Designing a minibinder against a Chromatiales peptidase A2 domain

How can a small helical protein grip a surface where greasy, polar and charged side chains are mingled across strands and loops? It has to cover the nonpolar parts without stranding polar groups that would otherwise bond to water. That is the problem posed by this peptidase A2 domain-containing protein from Chromatiales, here facing a 94-residue binder.

Target sequence: MMLPIPMLADDQITVPMHDKGTATYYVPVSIAGWGTGDFLVDTGASHMAINQAALNSLKANDQADYIKHLIGTLADGGQITVPVYRIASVMIGQDCVLTNVEAAVFPGQTRNILGLSALRQAAPFQFAVDPPTLVLDGCQPDTHTANLD

Starting binder: SPITVDELFRNIKRLFYFVLALVAFSETRPLSLEKIERFIRRFIRRKGLDIDVERIMAMIREAKEKGNMKKLRDELGKFFSEAIKRLRKKLREQ

Predicted complex (target, then binder):
Amino acid sequence: MMLPIPMLADDQITVPMHDKGTATYYVPVSIAGWGTGDFLVDTGASHMAINQAALNSLKANDQADYIKHLIGTLADGGQITVPVYRIASVMIGQDCVLTNVEAAVFPGQTRNILGLSALRQAAPFQFAVDPPTLVLDGCQPDTHTANLD
Amino acid sequence: SPITVDELFRNIKRLFYFVLALVAFSETRPLSLEKIERFIRRFIRRKGLDIDVERIMAMIREAKEKGNMKKLRDELGKFFSEAIKRLRKKLREQ
Repeated sequence: MMLPIPMLADDQITVPMHDKGTATYYVPVSIAGWGTGDFLVDTGASHMAINQAALNSLKANDQADYIKHLIGTLADGGQITVPVYRIASVMIGQDCVLTNVEAAVFPGQTRNILGLSALRQAAPFQFAVDPPTLVLDGCQPDTHTANLD
Repeated sequence: SPITVDELFRNIKRLFYFVLALVAFSETRPLSLEKIERFIRRFIRRKGLDIDVERIMAMIREAKEKGNMKKLRDELGKFFSEAIKRLRKKLREQ
């Protein structure tokens, strides 16, 4: 059965990006329970990436839940295991609110990365140039698990 | 694209998480109640939902005034569960 839903104008969200000097483009991202930072827009990253200090703040505010670990191989052949957390509330720019975003947590002073786990929730999206702009057509909350049943 | 019945139920659940996120952001950044209401109304329009925004906003205002944000999650949960039940009942009557 198909319910009649009126056609609405598409509410496209545009977020200015800034180049930090090596054709690497960053956008402001806010995470409830942590704050705001610049995130590298990286479609080659499977997950949003944050550091341990950000995770500690999120856990203290009940804004992150552990999911799993990822196992990777370092350049020297060693293995690194990083935890993946579900981050409750993420905002790209001023208007794109996402929920239940998976983030990998890296040690040290790693760059914040806006990877596919976040960008997928905002798809379709465009990486536009001149001026550098991230265009987000599909920002919506994720209900990967049904918590109201 | 046509919206399926399952998508309508998922969008009510999406709105629940959206409201929780807006409230969480409002505690640590300048996100006014007016902007929260605008975001909620936009979501409802885009998804064709029949949801009482005034009641959502009344619950948020009360929780902020009394400082009881834990109670707010429970009240919103009940409200959205009732909204799902109402939609389910409406669809049975067709």

Every structure and outcome below is a computer prediction rather than a measurement. Each variant is built from, and compared with, the best design so far, called the working design. Mutations are always in the binder.

1. What does G48R, in a loop, do to the starting design? Result: Computed binding goes down. Neither residue keeps hold of the target, and binder R14 loses target T143. The loop may need glycine's flexibility, though the contacts cannot show this.

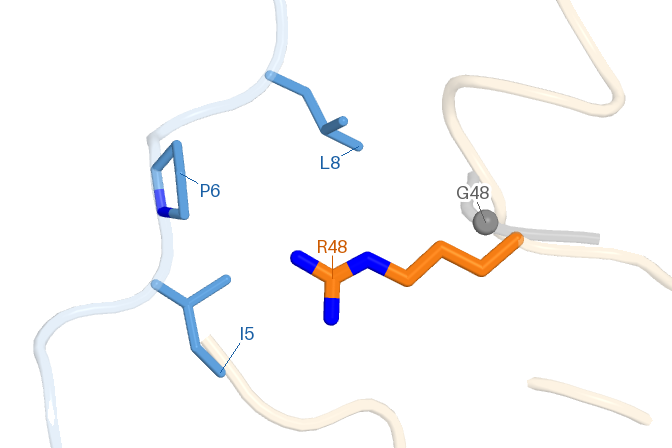
G48R near target I5, P6 and L8, with the old side chain gray, the new one orange and target residues blue. Throughout, dashed lines are the polar contacts of just the one model drawn; the discussion ignores those that don't recur across predictions.

2. How does R46F, in helix 2, fare? Result: It is predicted to diminish binding sharply, and the complex can no longer be placed reliably. The arginine lies against target D11, so a positive side chain probably suits this acidic spot better than an uncharged ring.

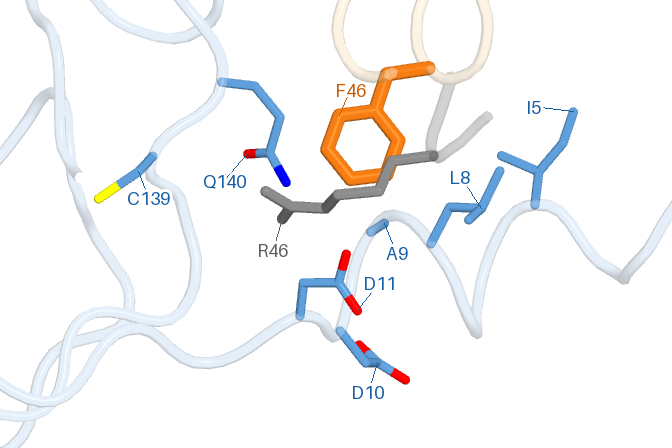
R46F with target D10, D11, C139 and Q140.

3. What follows from A21G with F25L, both in helix 1? Result: Computed binding holds about steady. Glycine only grazes target S89, which alanine rested against. Phenylalanine covers target S30, I31, A32, S89, V90 and M91, while leucine gives up I31 and V90 but reaches V97. This largely nonpolar patch seems to accept a smaller hydrophobic residue, at least in this pairing.

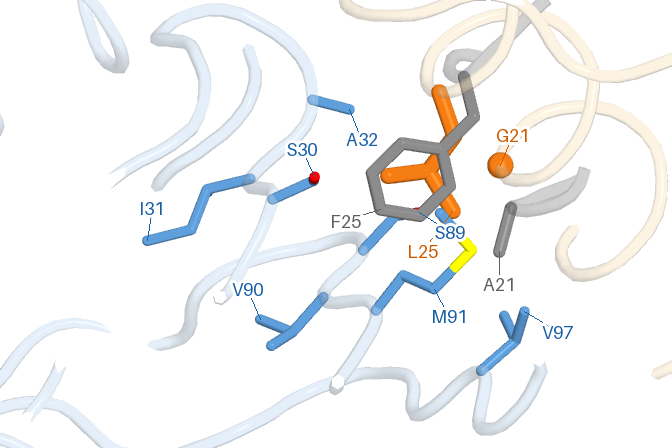
F25L and A21G with target S30, A32, S89, M91 and V97.

4. What about P2V, near the N-terminus, with G77M in helix 4? Result: Predicted binding is essentially unchanged. Position 2 stays clear of the target, and methionine, like glycine, merely brushes target L148. The extra hydrophobic bulk finds little to cover.

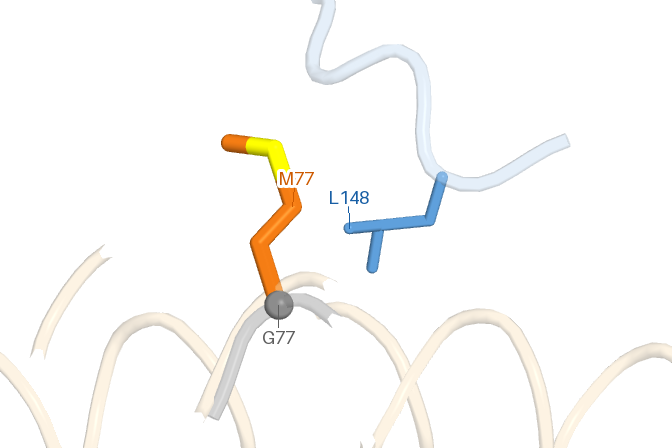
G77M beside target L148.

5. How do I3F, in the opening loop, and R14W, in helix 1, perform together? Result: Computed binding goes down. Position 3 has no lasting contact either way. Arginine lies along target Q140, P141 and T143 and hydrogen-bonds to the P141 backbone. Tryptophan gains target N100, D142 and L148 but loses Q140 and that bond, and the binder moves. Touching more residues evidently need not help, though either mutation could be responsible.

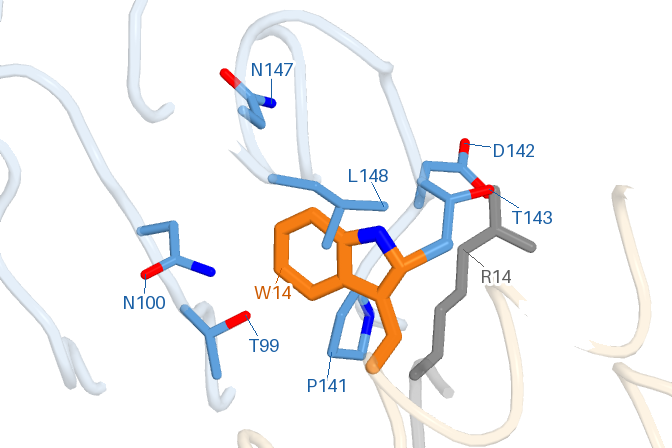
R14W with target N100, P141, D142, T143 and L148.

6. What is the effect of F25W alone? Result: Computed binding drops steeply, leaving no dependable model of the complex. Since phenylalanine and leucine both fit the patch around target A32 and M91, the larger indole is probably too bulky for it.

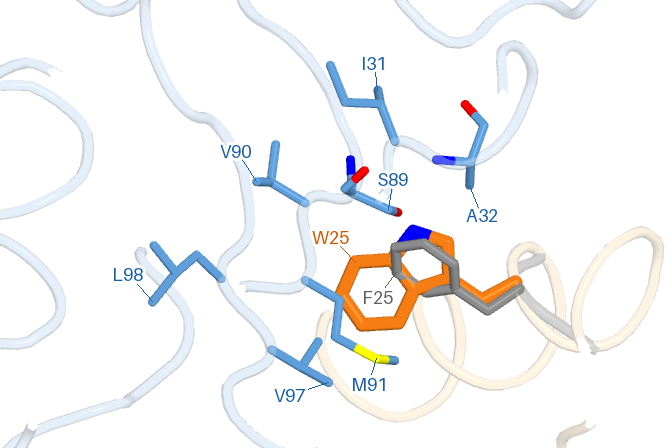
F25W laid onto the earlier design's pose, with target I31, A32, V90 and M91.

7. Does Q94N, at the binder's C-terminus, matter? Result: It is predicted to diminish binding. Neither amide engages the target steadily, yet the binder repositions and loses hydrogen bonds to target P141 and Q140. The contacts do not reveal why so small a change does this.

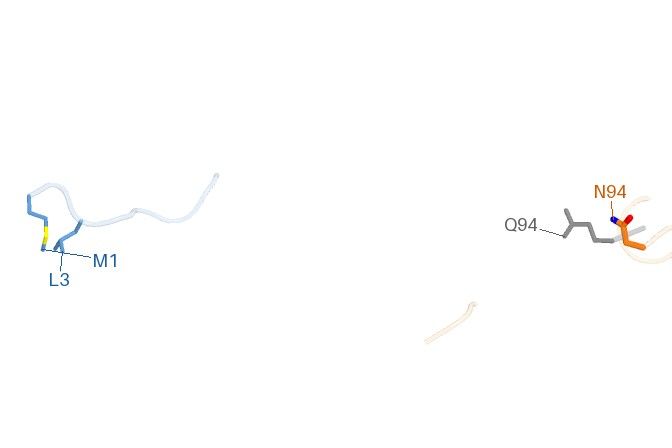
Binder Q94N with target M1 and L3.

8. Where does F25Q, paired with L91A in helix 4, lead? Result: Computed binding goes far down, and no trustworthy arrangement emerges. Binder L91 has no regular target contact, whereas F25 covers a broad patch. A polar amide on that patch is the likelier cause, although L91A might unsettle the binder's fold.

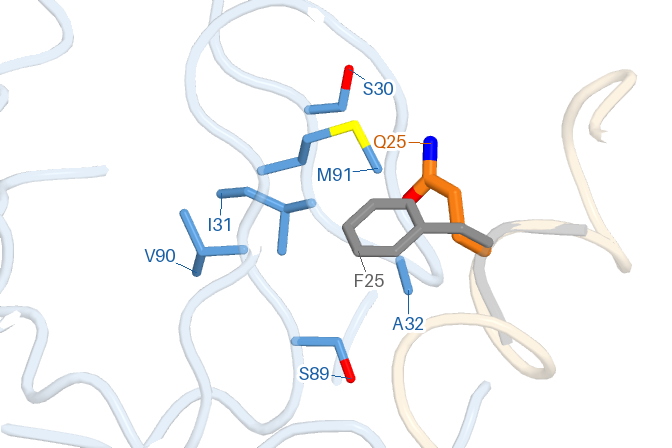
F25Q laid onto the earlier design's pose, with target I31, A32, V90 and M91.

9. What happens with Y17M, in helix 1? Result: It is predicted to boost binding greatly and becomes the working design. Methionine keeps tyrosine's contacts with target T99 and T143 and adds A146. Binder F16 also reaches target A146, and binder F80 meets target L148, although a few contacts go, including binder R14's backbone hydrogen bond. A slim, flexible chain plausibly settles among these small residues better than a rigid ring.

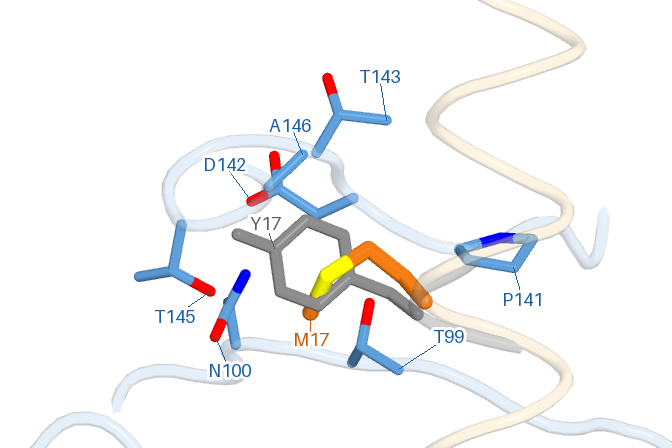
Y17M with target T99, T143, T145 and A146.

10. How does R14V combine with R88E in helix 4? Result: Computed binding goes down. Valine retains target P141 and T143 but not Q140. Glutamate loses arginine's contact with target D149, possibly because like charges repel. The binder also sits differently, and the two mutations' effects cannot be separated.

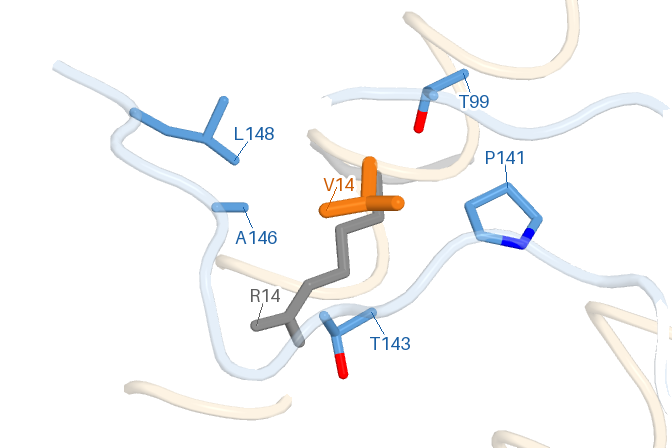
R14V with target P141 and T143, the old binder laid onto the new pose.

11. What does L22V, in helix 1, bring? Result: A large fall in computed binding. Leucine makes no consistent target contact, and valine just skims target V97, while binder I84 loses target L148. These changes explain little. Valine's lower helix propensity or poorer packing within the binder may be involved.

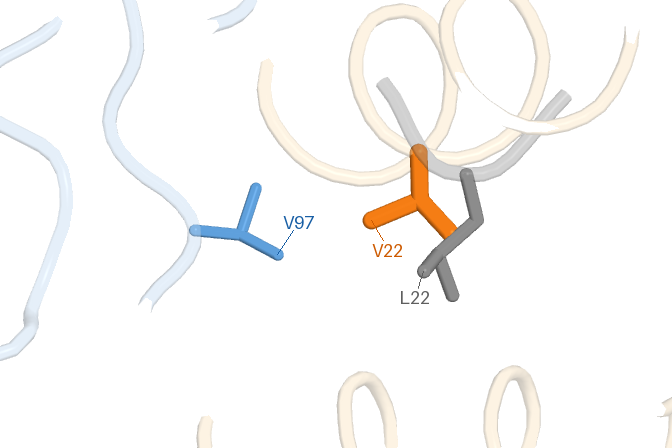
L22V beside target V97.

12. What comes of R14L together with M17W? Result: The pair is predicted to diminish binding severely. Leucine trades target Q140 for D142. Tryptophan leaves target T99, T143 and A146 and touches only L148, as the binder is displaced. This fits the idea that position 17 disfavors large rings, but R14L may contribute.

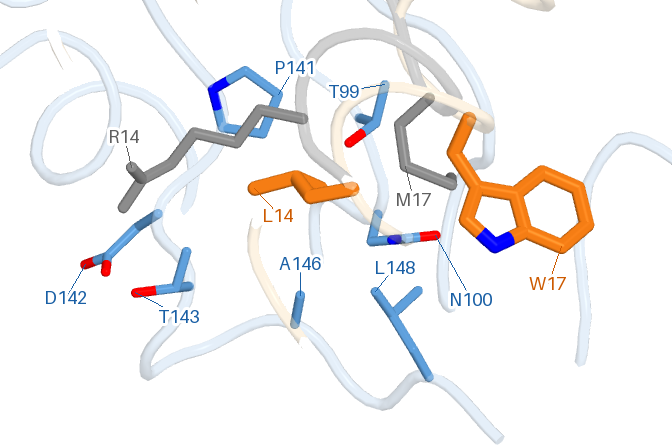
M17W and R14L with target T99, P141, T143, A146 and L148.

13. How does A24Y, in helix 1, do alongside R29Y in the following loop? Result: Computed binding goes down heavily. Alanine lies lightly against target A32, Q63 and S89, but its replacement has no settled contact. Tyrosine 29 gives up arginine's hydrogen bond to target S30 and scarcely reaches T36. The binder shifts, perhaps because there is too little room for the added rings.

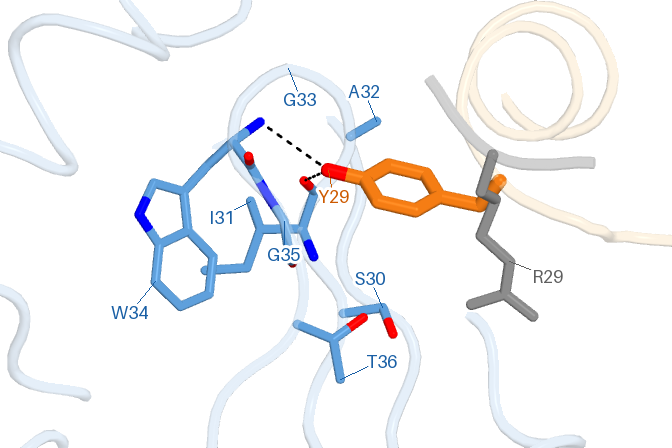
R29Y with target S30, G35 and T36.

14. What is the outcome of F16Y, in helix 1, with F39L, in helix 2? Result: Computed binding goes up, and both mutations join the working design. Tyrosine keeps phenylalanine's contacts with target A146 and L148, while leucine, like its predecessor, makes only slight contact with target D95. Binder K35 gains hydrogen bonds to target Q94, and binder R42 forms a salt bridge with D95, though binder R46 loses one with target D11. Leucine may make room for these polar pairings, but neither mutation is tested alone.

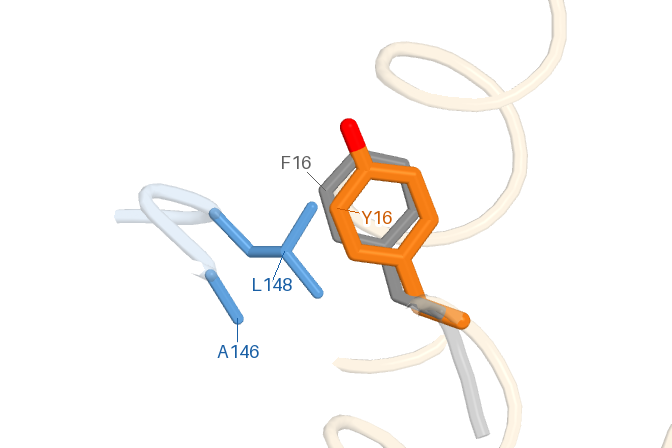
F16Y with target A146 and L148.

15. What about R42E, in helix 2, plus F80Y, in helix 4? Result: Computed binding falls a long way. Glutamate removes the salt bridge to target D95, whereas position 80 still touches target L148. Reversing the charge opposite an aspartate is the more plausible cause, although F80Y cannot be excluded.

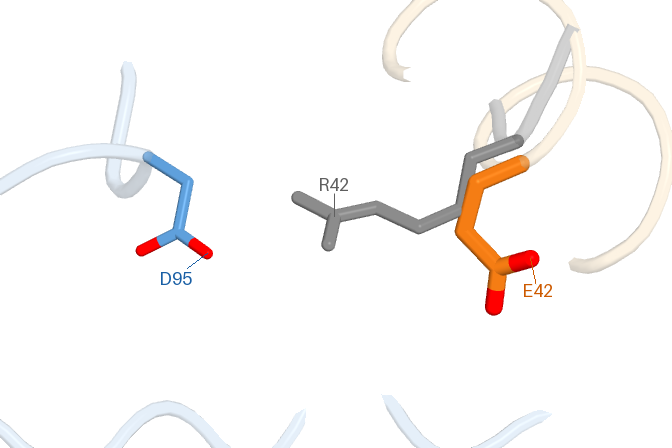
R42E with target D95.

16. How does F18L, in helix 1, turn out? Result: It is predicted to boost binding and is carried forward. Phenylalanine spans target V97 and P141, while leucine touches only V97, and binder M17 loses target T143. Lost contacts do not account for a gain, but the smaller side chain may let the helix sit more comfortably.

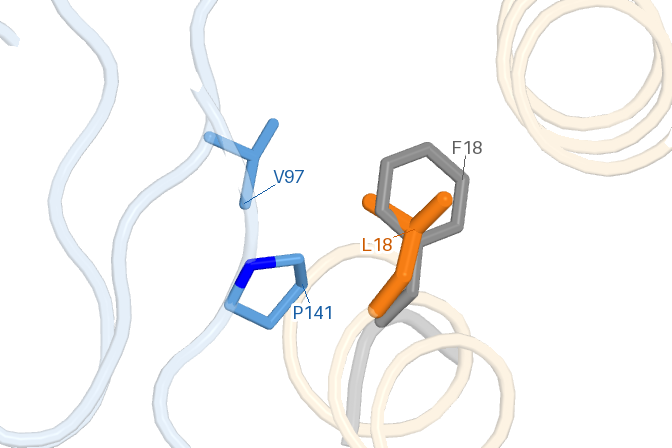
F18L with target V97 and P141.

17. What does the loop mutation R29I do? Result: Computed binding stays roughly level, so the working design is kept. Isoleucine exchanges the hydrogen bond to target S30 for contact with G35, and binder T28 meets target W34. That bond appears replaceable, so its loss alone probably does not explain variant 13.

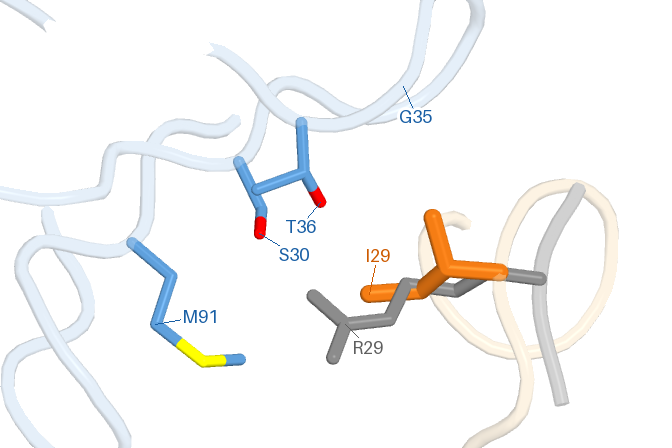
R29I with target S30, G35 and T36.

The best design overall is variant 16, carrying F16Y, Y17M, F18L and F39L. Its modelled interface is confident, and its predicted binding is far above that of the start.

Final binder: SPITVDELFRNIKRLYMLVLALVAFSETRPLSLEKIERLIRRFIRRKGLDIDVERIMAMIREAKEKGNMKKLRDELGKFFSEAIKRLRKKLREQ

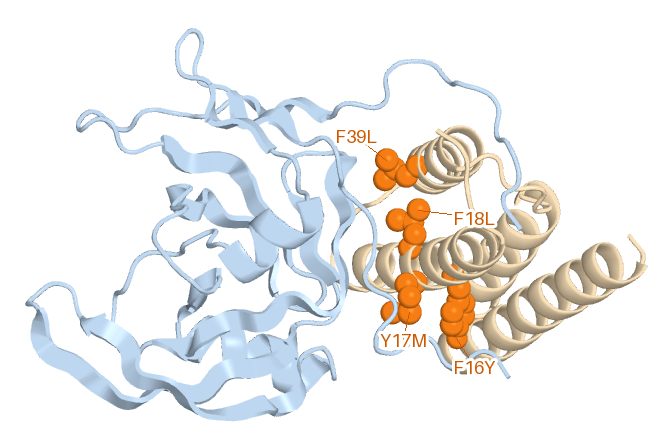
The whole final complex, with the target pale blue, the binder pale orange and side chains that differ from the start as orange spheres.

What does this target want from a binder? The predictions favor well-sized hydrophobic side chains along helix 1: flexible methionine at 17 against target T99, T145 and A146, leucine at 18 against target V97, and phenylalanine, or possibly leucine, at 25 on the patch around target A32 and M91. Aromatic residues at binder positions 16 and 80 cover target L148.

Around these, the predictions favor long, positive side chains. Binder R42 and R46 face target D95 and D11, and binder K35 and K47 hydrogen-bond to target Q94 and Q140. Binder R14 also seems worth keeping beside target Q140 and P141, although it is only ever replaced together with another residue.

The predictions disfavor tryptophan at binder position 25, phenylalanine at 46 and valine at 22. Less certainly, because the mutations come in pairs, they disfavor large rings at 24 or 29, glutamine at 25 and an acid at 42. At 17, both rings tried do worse than methionine. Even residues with little target contact, such as binder L22 and G48, deserve care.